# Nanobody mutations against a bacterial Imm33 domain protein

The target is a bacterial Immunity protein Imm33 domain-containing protein.

Target sequence: MSKKFKLRADEIKDVAKGCGGCIATDMITVHGKKVGYMYRDEPRNDMDSGWCFMWGKESEKYMDDPSNHEIYDVNTIANYSPDIVEFLDAPYGSAFERNAEGKLVEIDD

Starting nanobody, numbered sequentially along its chain: QVQLQESGGGLVQPGGSLRLSCAASGSISSFLFTGWYRQPPGKQREWVATIIIIGFISYADSVKGRFAISRDNAKNTVYLQMNDLKPEDTAVYYCNALRLRRLSWGQGTQVTVSS

Computed backbone of the complex, before any changes:
Amino acid sequence: MSKKFKLRADEIKDVAKGCGGCIATDMITVHGKKVGYMYRDEPRNDMDSGWCFMWGKESEKYMDDPSNHEIYDVNTIANYSPDIVEFLDAPYGSAFERNAEGKLVEIDD
Amino acid sequence: QVQLQESGGGLVQPGGSLRLSCAASGSISSFLFTGWYRQPPGKQREWVATIIIIGFISYADSVKGRFAISRDNAKNTVYLQMNDLKPEDTAVYYCNALRLRRLSWGQGTQVTVSS
Repeated sequence: MSKKFKLRADEIKDVAKGCGGCIATDMITVHGKKVGYMYRDEPRNDMDSGWCFMWGKESEKYMDDPSNHEIYDVNTIANYSPDIVEFLDAPYGSAFERNAEGKLVEIDD
Repeated sequence: QVQLQESGGGLVQPGGSLRLSCAASGSISSFLFTGWYRQPPGKQREWVATIIIIGFISYADSVKGRFAISRDNAKNTVYLQMNDLKPEDTAVYYCNALRLRRLSWGQGTQVTVSS
């Protein structure tokens, strides 16, 4: 494994089991940041949730590098940021952003 | 905010080919998702194809084997190569992209497949 994740596999609890796969930036899993932006696209296959997760403050240069991204089980991201769990059933096209009070709120994107 | 403009639509006979282009006003390297949708006459917009930033590509079942999505980062352009076109492919085709925290849509290009 080339990345050094903040949580080991034996530390992952079943908090969002069965939600499928997602893409997320390493700011969450390697650097331990909470999800600051999440968007649900159409699933790309039957194991894909359609979700993407990011810290929300990544630079354009950081986002341009594909190696700063990875496919995860949604449950894995929910262990890093448990407050995403209540939004995981949102319709395709939904977006949420962390506000100044530190809460994820739905936005029009 | 990135602006997207589709081009390359037109009238084509069944079995023909078209290549759609989606030109972006800025770098496409940071597009987390980018793809193509279409709106057939009198129907809702439907998904066609997606590229995610790590390079995975997926297609709707109705276009698999006939359409190919690609991108050229140097030209800031996303393409949809459409082969073996059928009358049911007639639609306005839209590209979209999620960049950072903003979803952007193009204005659309008409594809008409008619004998």

Every structure and binding outcome here comes from computation, not from experiment.

## Step 1

True or false: mutating the binder's Leu32 to Arg would cost it some predicted binding.

Prediction: True. Neither the starting design nor this CDR1 variant settles into a reliable pose, so contacts cannot explain the loss. The start remains the working design.

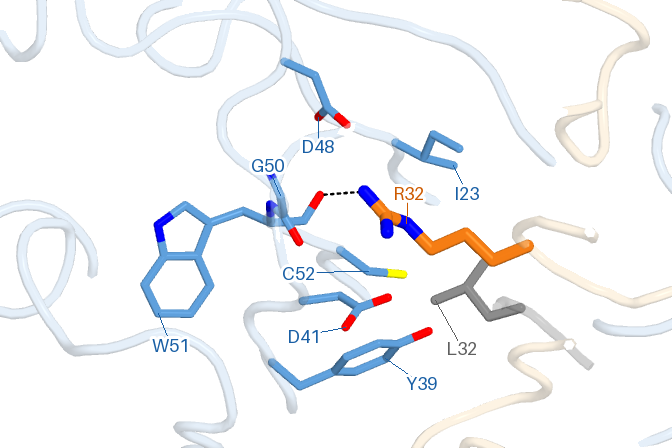
Leu32 to Arg with target Ile23, Tyr39, Asp41 and Cys52, showing the old side chain in gray, the new in orange and target residues in blue. In every panel, a dashed line is a polar contact in that particular model; some don't hold up in repeat predictions, and the text doesn't count them.

## Step 2

Is predicted binding impaired by Phe33 to Asp in CDR1?

Prediction: Yes, impaired. An aromatic ring gives way to a small charged group, but the pose stays too uncertain to say what either touches.

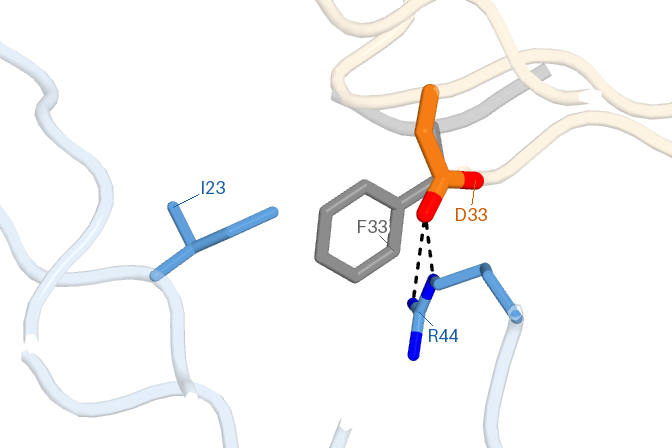
Phe33 to Asp with target Ile23 and Arg44, the old binder overlaid on the new pose.

## Step 3

Quick check on Arg101 to Glu in CDR3: predicted gain, loss, or wash?

Prediction: Loss. The charge is reversed, though without a dependable pose no particular target residue can be blamed.

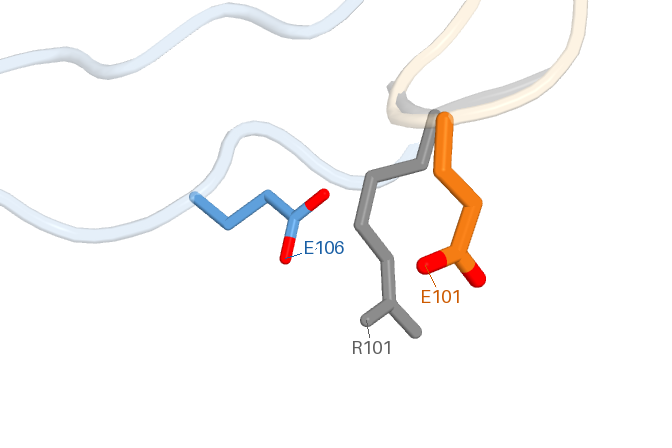
Arg101 to Glu with target Glu106, the old binder overlaid on the new pose.

## Step 4

In what direction, if any, would Thr50 to Ile in CDR2 move predicted binding?

Prediction: Downward. Isoleucine keeps threonine's branched shape but lacks its hydroxyl. The binder's placement is still unresolved, leaving the cause open.

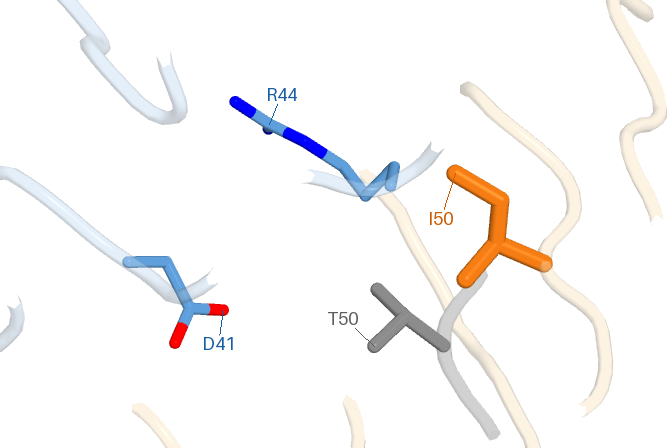
Thr50 to Ile with target Asp41 and Arg44.

## Step 5

Would you keep the CDR3 variant Leu103 to Asn or drop it?

Prediction: Drop it; modelled binding suffers. A polar amide replaces a hydrophobic side chain, again with no trustworthy contacts to compare.

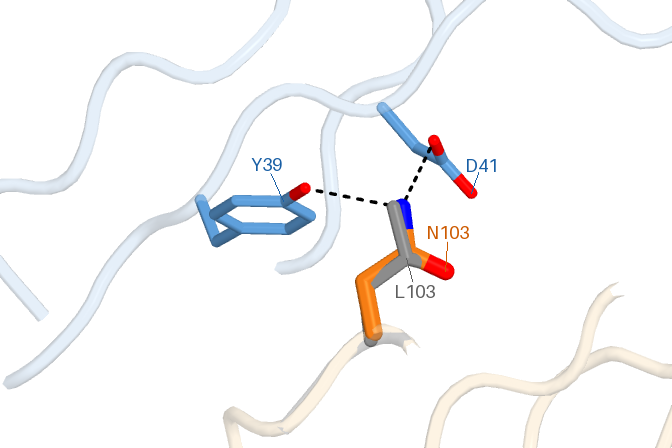
Leu103 to Asn with target Tyr39 and Asp41, the old binder overlaid on the new pose.

## Step 6

True or false: Leu32 to Met would cost the binder some predicted binding.

Prediction: False; it gains a great deal. A credible pose emerges, with Met32 nestled against target Ile23, Ala24, Cys52 and Met54. This nonpolar patch plausibly suits a flexible, uncharged chain better than branched leucine or charged arginine. The variant becomes the working design.

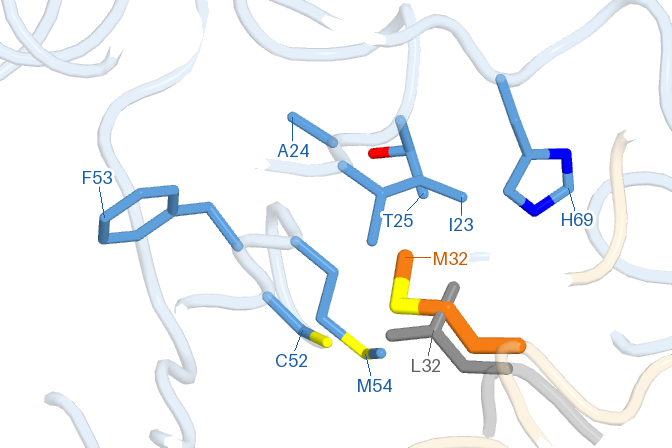
Leu32 to Met with target Ile23, Ala24, Cys52, Met54 and His69.

## Step 7

Is predicted binding impaired by Arg101 to Lys together with Arg102 to Ser, both in CDR3?

Prediction: Not at all; it is enhanced. Arg101 lay against target Tyr37 and Gly56, hydrogen-bonded to the Gly56 backbone and formed a salt bridge with Glu97. Lys101 loses the hydrogen bond but keeps the rest and also packs against Glu97. Arg102 only grazed target Asp109, and Ser102 makes no lasting contact.

Neither mutation can be credited alone, and both join the working design.

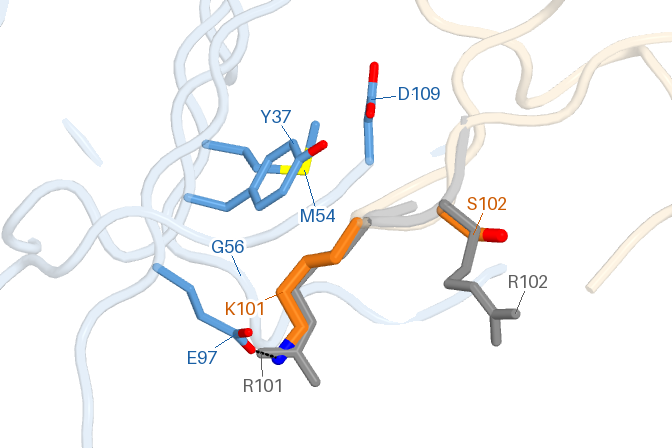
Arg101 to Lys and Arg102 to Ser with target Tyr37, Gly56, Glu97 and Asp109.

## Step 8

Gain, loss, or wash: what is expected from Leu103 to Ser?

Prediction: A large loss. Leu103 rests on target Tyr39 and Asp109, whereas with serine the binder no longer has a reliable pose. Together with the asparagine result, this suggests that the tyrosine ring needs a nonpolar partner.

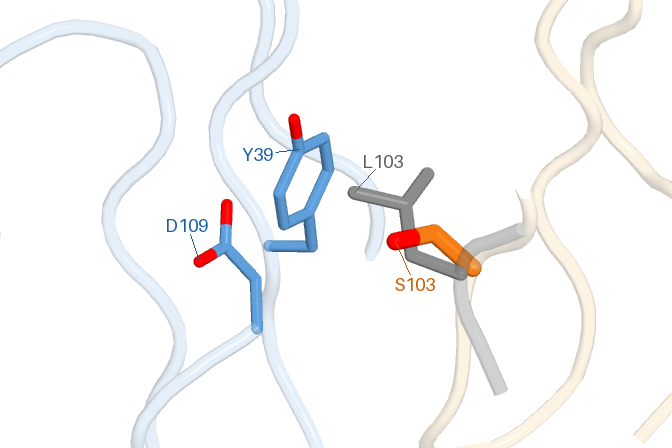
Leu103 to Ser with target Tyr39 and Asp109, the variant overlaid on the earlier design's pose.

## Step 9

Which way, if any, would Leu98 to Ile in CDR3 move predicted binding?

Prediction: Sharply downward. Leu98 sits against target Tyr37 and Cys52, and with isoleucine the whole pose becomes uncertain. The two residues are isomers, so this site probably selects for shape as well as hydrophobicity.

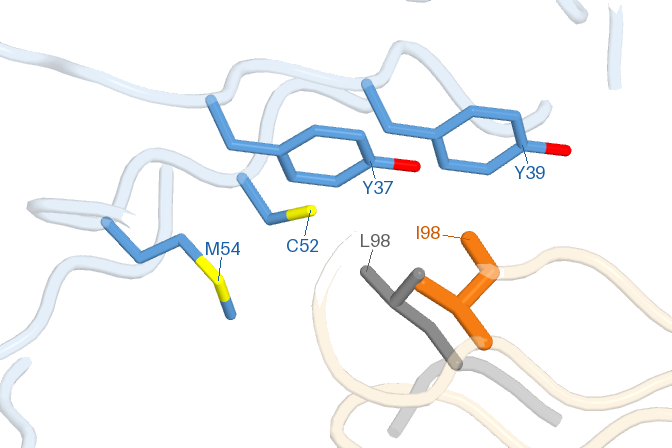
Leu98 to Ile with target Tyr37, Tyr39, Cys52 and Met54.

## Step 10

Would you keep or drop Ser27 to Tyr in CDR1?

Prediction: Drop it; computed binding suffers. Neither residue touches the target consistently, so the contacts do not account for the decline.

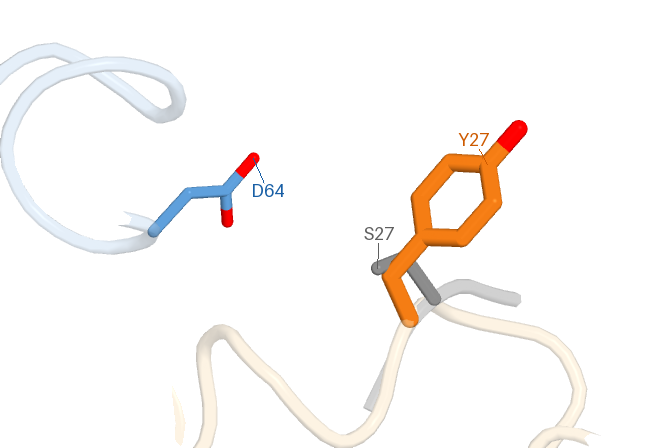
Ser27 to Tyr with target Asp64.

## Step 11

True or false: Ser29 to Phe in CDR1 would cost some predicted binding.

Prediction: True, binding is lost. Ser29 hydrogen-bonds to target Asp64, which phenylalanine, lacking a hydroxyl, merely brushes. The binder's Ser30 also stops packing against target Met63. A new salt bridge from binder Arg99 to Asp64 evidently does not make up for these losses.

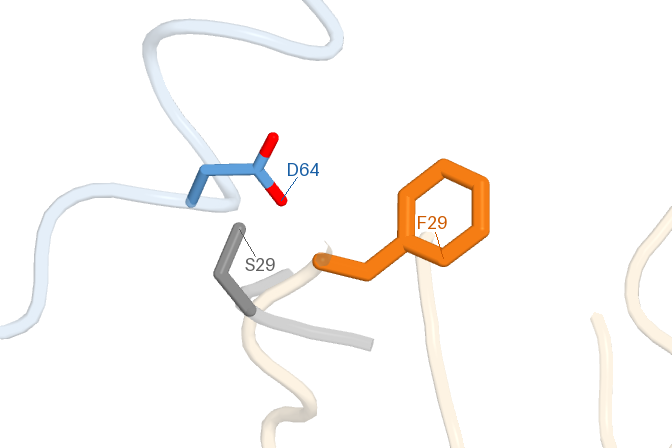
Ser29 to Phe with target Asp64.

## Step 12

Is predicted binding impaired by Arg99 to Lys in CDR3?

Prediction: No, it is enhanced. Both residues form a salt bridge with target Glu60, so the charge pairing survives. Binder Leu98 loses its contact with target Cys52, and nothing in the contacts explains the gain. Lys99 enters the working design.

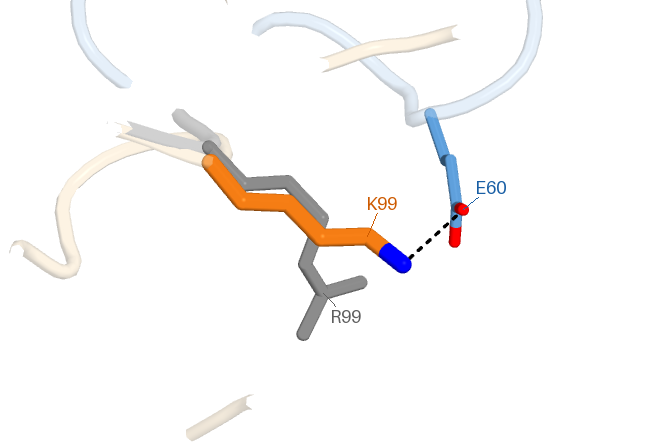
Arg99 to Lys with target Glu60.

## Step 13

Quick check on Ser58 to Lys in CDR2: predicted gain, loss, or wash?

Prediction: A large loss. Either residue touches target Arg44, but with lysine the binder's Ile52 loses its contact with Arg44 and its Trp47 loses target Glu42. A long, positive side chain beside an arginine may crowd and repel this target loop.

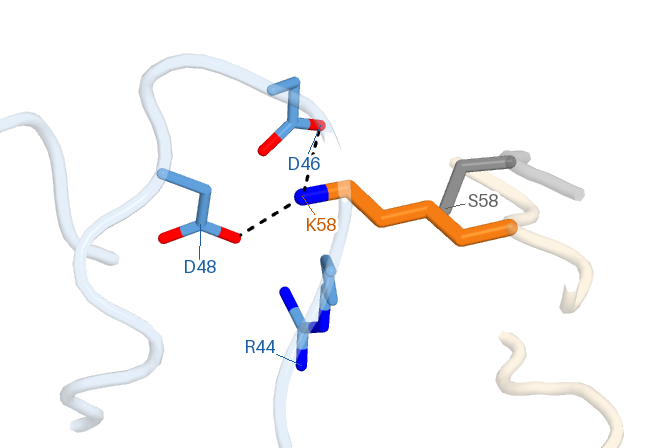
Ser58 to Lys with target Arg44, Asp46 and Asp48.

## Step 14

In what direction, if any, would Ser30 to Ile in CDR1 move predicted binding?

Prediction: Downward. Isoleucine preserves serine's packing and backbone hydrogen bond with target Asp64 but loses target Met63, and neighbouring Ser29 gives up its own hydrogen bond to Asp64. Binder Lys99 gains a salt bridge to Asp64 and Leu98 regains target Cys52, apparently without compensating. The added bulk may unseat CDR1 from this target helix.

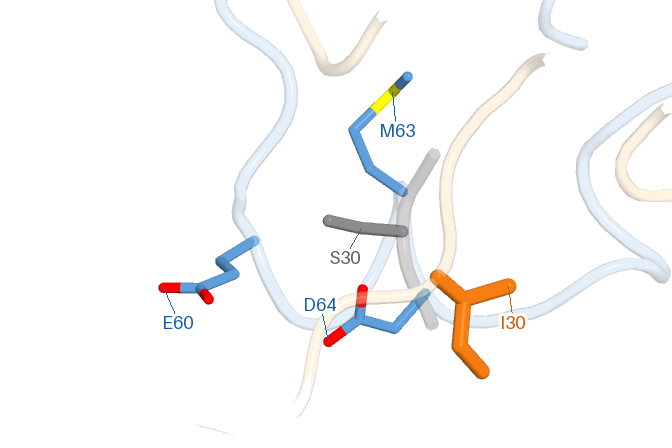
Ser30 to Ile with target Glu60, Met63 and Asp64.

## Step 15

Would you keep the Lys101 to Ile variant or drop it?

Prediction: Drop it; modelled binding suffers badly. Isoleucine still meets target Tyr37 and Gly56, but the packing and salt bridge with Glu97 are gone, even as binder Met32 picks up target Met63. Position 101 seems to need a positive charge, which also fits the earlier loss with glutamate.

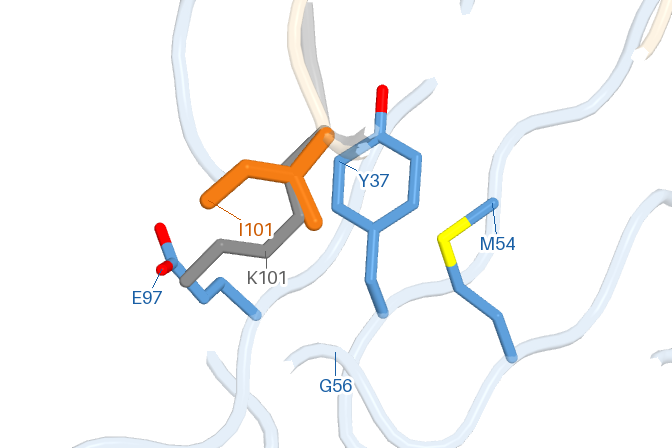
Lys101 to Ile with target Tyr37, Gly56 and Glu97.

## Step 16

True or false: Ser29 to Trp would cost some predicted binding.

Prediction: True, and by a wide margin. Serine's hydrogen bond to target Asp64 gives way to a glancing contact, although binder Leu98 gains packing with target Tyr39. As with phenylalanine, a large ring appears to be a poor substitute for a small hydrogen-bond donor.

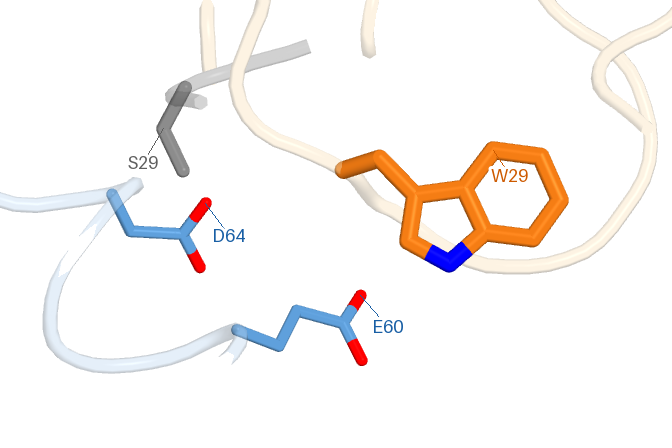
Ser29 to Trp with target Glu60 and Asp64, the old binder overlaid on the new pose.

## Step 17

Is predicted binding impaired by Leu103 to Pro?

Prediction: Yes, severely. Proline touches target Tyr39 and Asp109 just as leucine does, so the contacts offer no explanation. Its rigid ring and missing backbone NH may distort the end of CDR3.

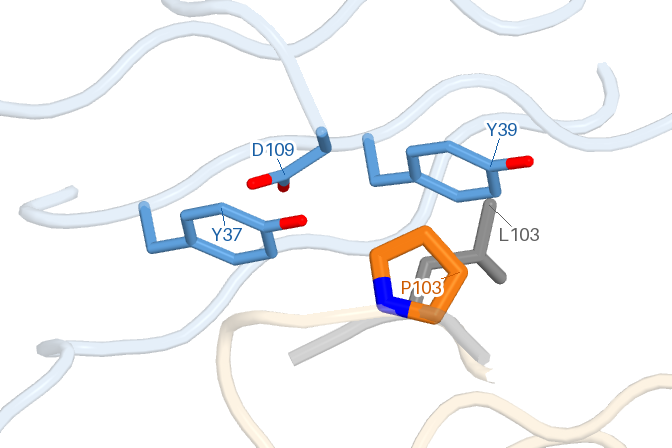
Leu103 to Pro with target Tyr37, Tyr39 and Asp109.

## Step 18

Gain, loss, or wash: what is expected from Phe33 to Leu?

Prediction: Loss. Both side chains lie against target Tyr39, Asp41 and Cys52, and binder Leu98 even recovers Cys52, so the contacts do not reveal the cause. Since aspartate also fared worse, this site may prefer a broad aromatic ring.

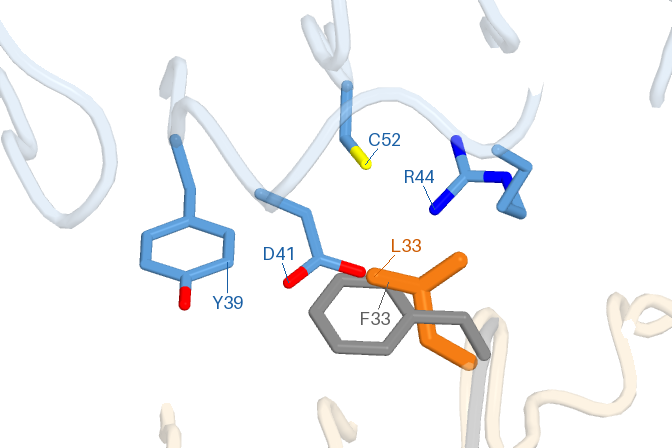
Phe33 to Leu with target Tyr39, Asp41 and Cys52.

## Step 19

Which way, if any, would Leu103 to Val move predicted binding?

Prediction: Upward. Valine stays on target Tyr39 and lets go of Asp109. Meanwhile binder Leu98 regains target Cys52, and Lys101 forms a hydrogen bond to the target's Gly56 backbone.

Valine is nonpolar, unlike asparagine and serine, and keeps the backbone NH that proline lacks. Its smaller size may let CDR3 settle more closely than leucine allows. It joins the working design.

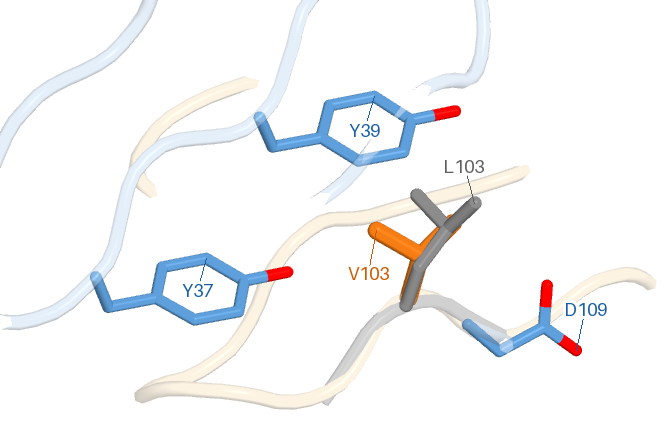
Leu103 to Val with target Tyr37, Tyr39 and Asp109.

## What this target wants

The best design carries Leu32 to Met, Arg99 to Lys, Arg101 to Lys, Arg102 to Ser and Leu103 to Val. It has a well-defined modelled interface and is predicted to bind far better than the start.

Final sequence: QVQLQESGGGLVQPGGSLRLSCAASGSISSFMFTGWYRQPPGKQREWVATIIIIGFISYADSVKGRFAISRDNAKNTVYLQMNDLKPEDTAVYYCNALKLKSVSWGQGTQVTVSS

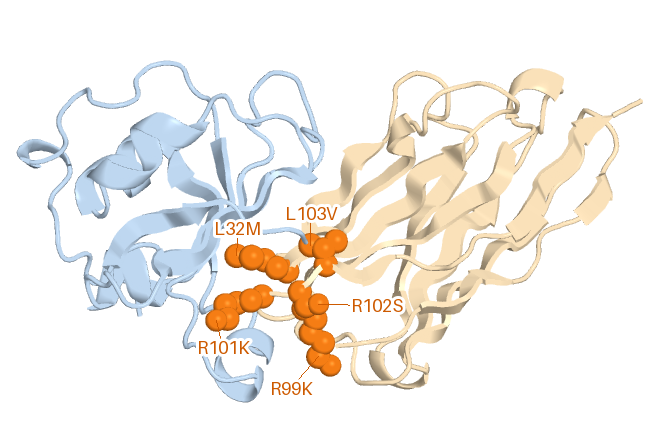
The final complex, with the target in pale blue, the binder in pale orange and side chains that differ from the start as orange spheres.

The predictions favor a precisely shaped nonpolar core on the target's strands. In the final model, the binder's flexible Met32 meets Ile23, Ala24 and His69, and its aromatic Phe33 covers Tyr39, Asp41 and Cys52. Binder Leu98 fits against the target's Tyr37 and Cys52, and compact Val103 against Tyr39. Binder Ile52, Ile53, Ile54 and Leu100 add further packing, though none is varied here.

Around that core, the predictions favor lysines at binder positions 99 and 101, paired with target Glu60 and Glu97, and small serines at 29 and 30, hydrogen-bonded to target Asp64. The target's Asp41 to Arg44 stretch is held by the binder's framework Tyr37 and Trp47 and by small polar Thr50 and Ser58.

The predictions argue against bulky residues at binder positions 27, 29 and 30, charge at 32, 33 or 58, removing the positive charge at 101, and polar residues or proline at 103. Even conservative swaps call for care, since isoleucine at 50 or 98 and leucine at 33 each lower predicted binding.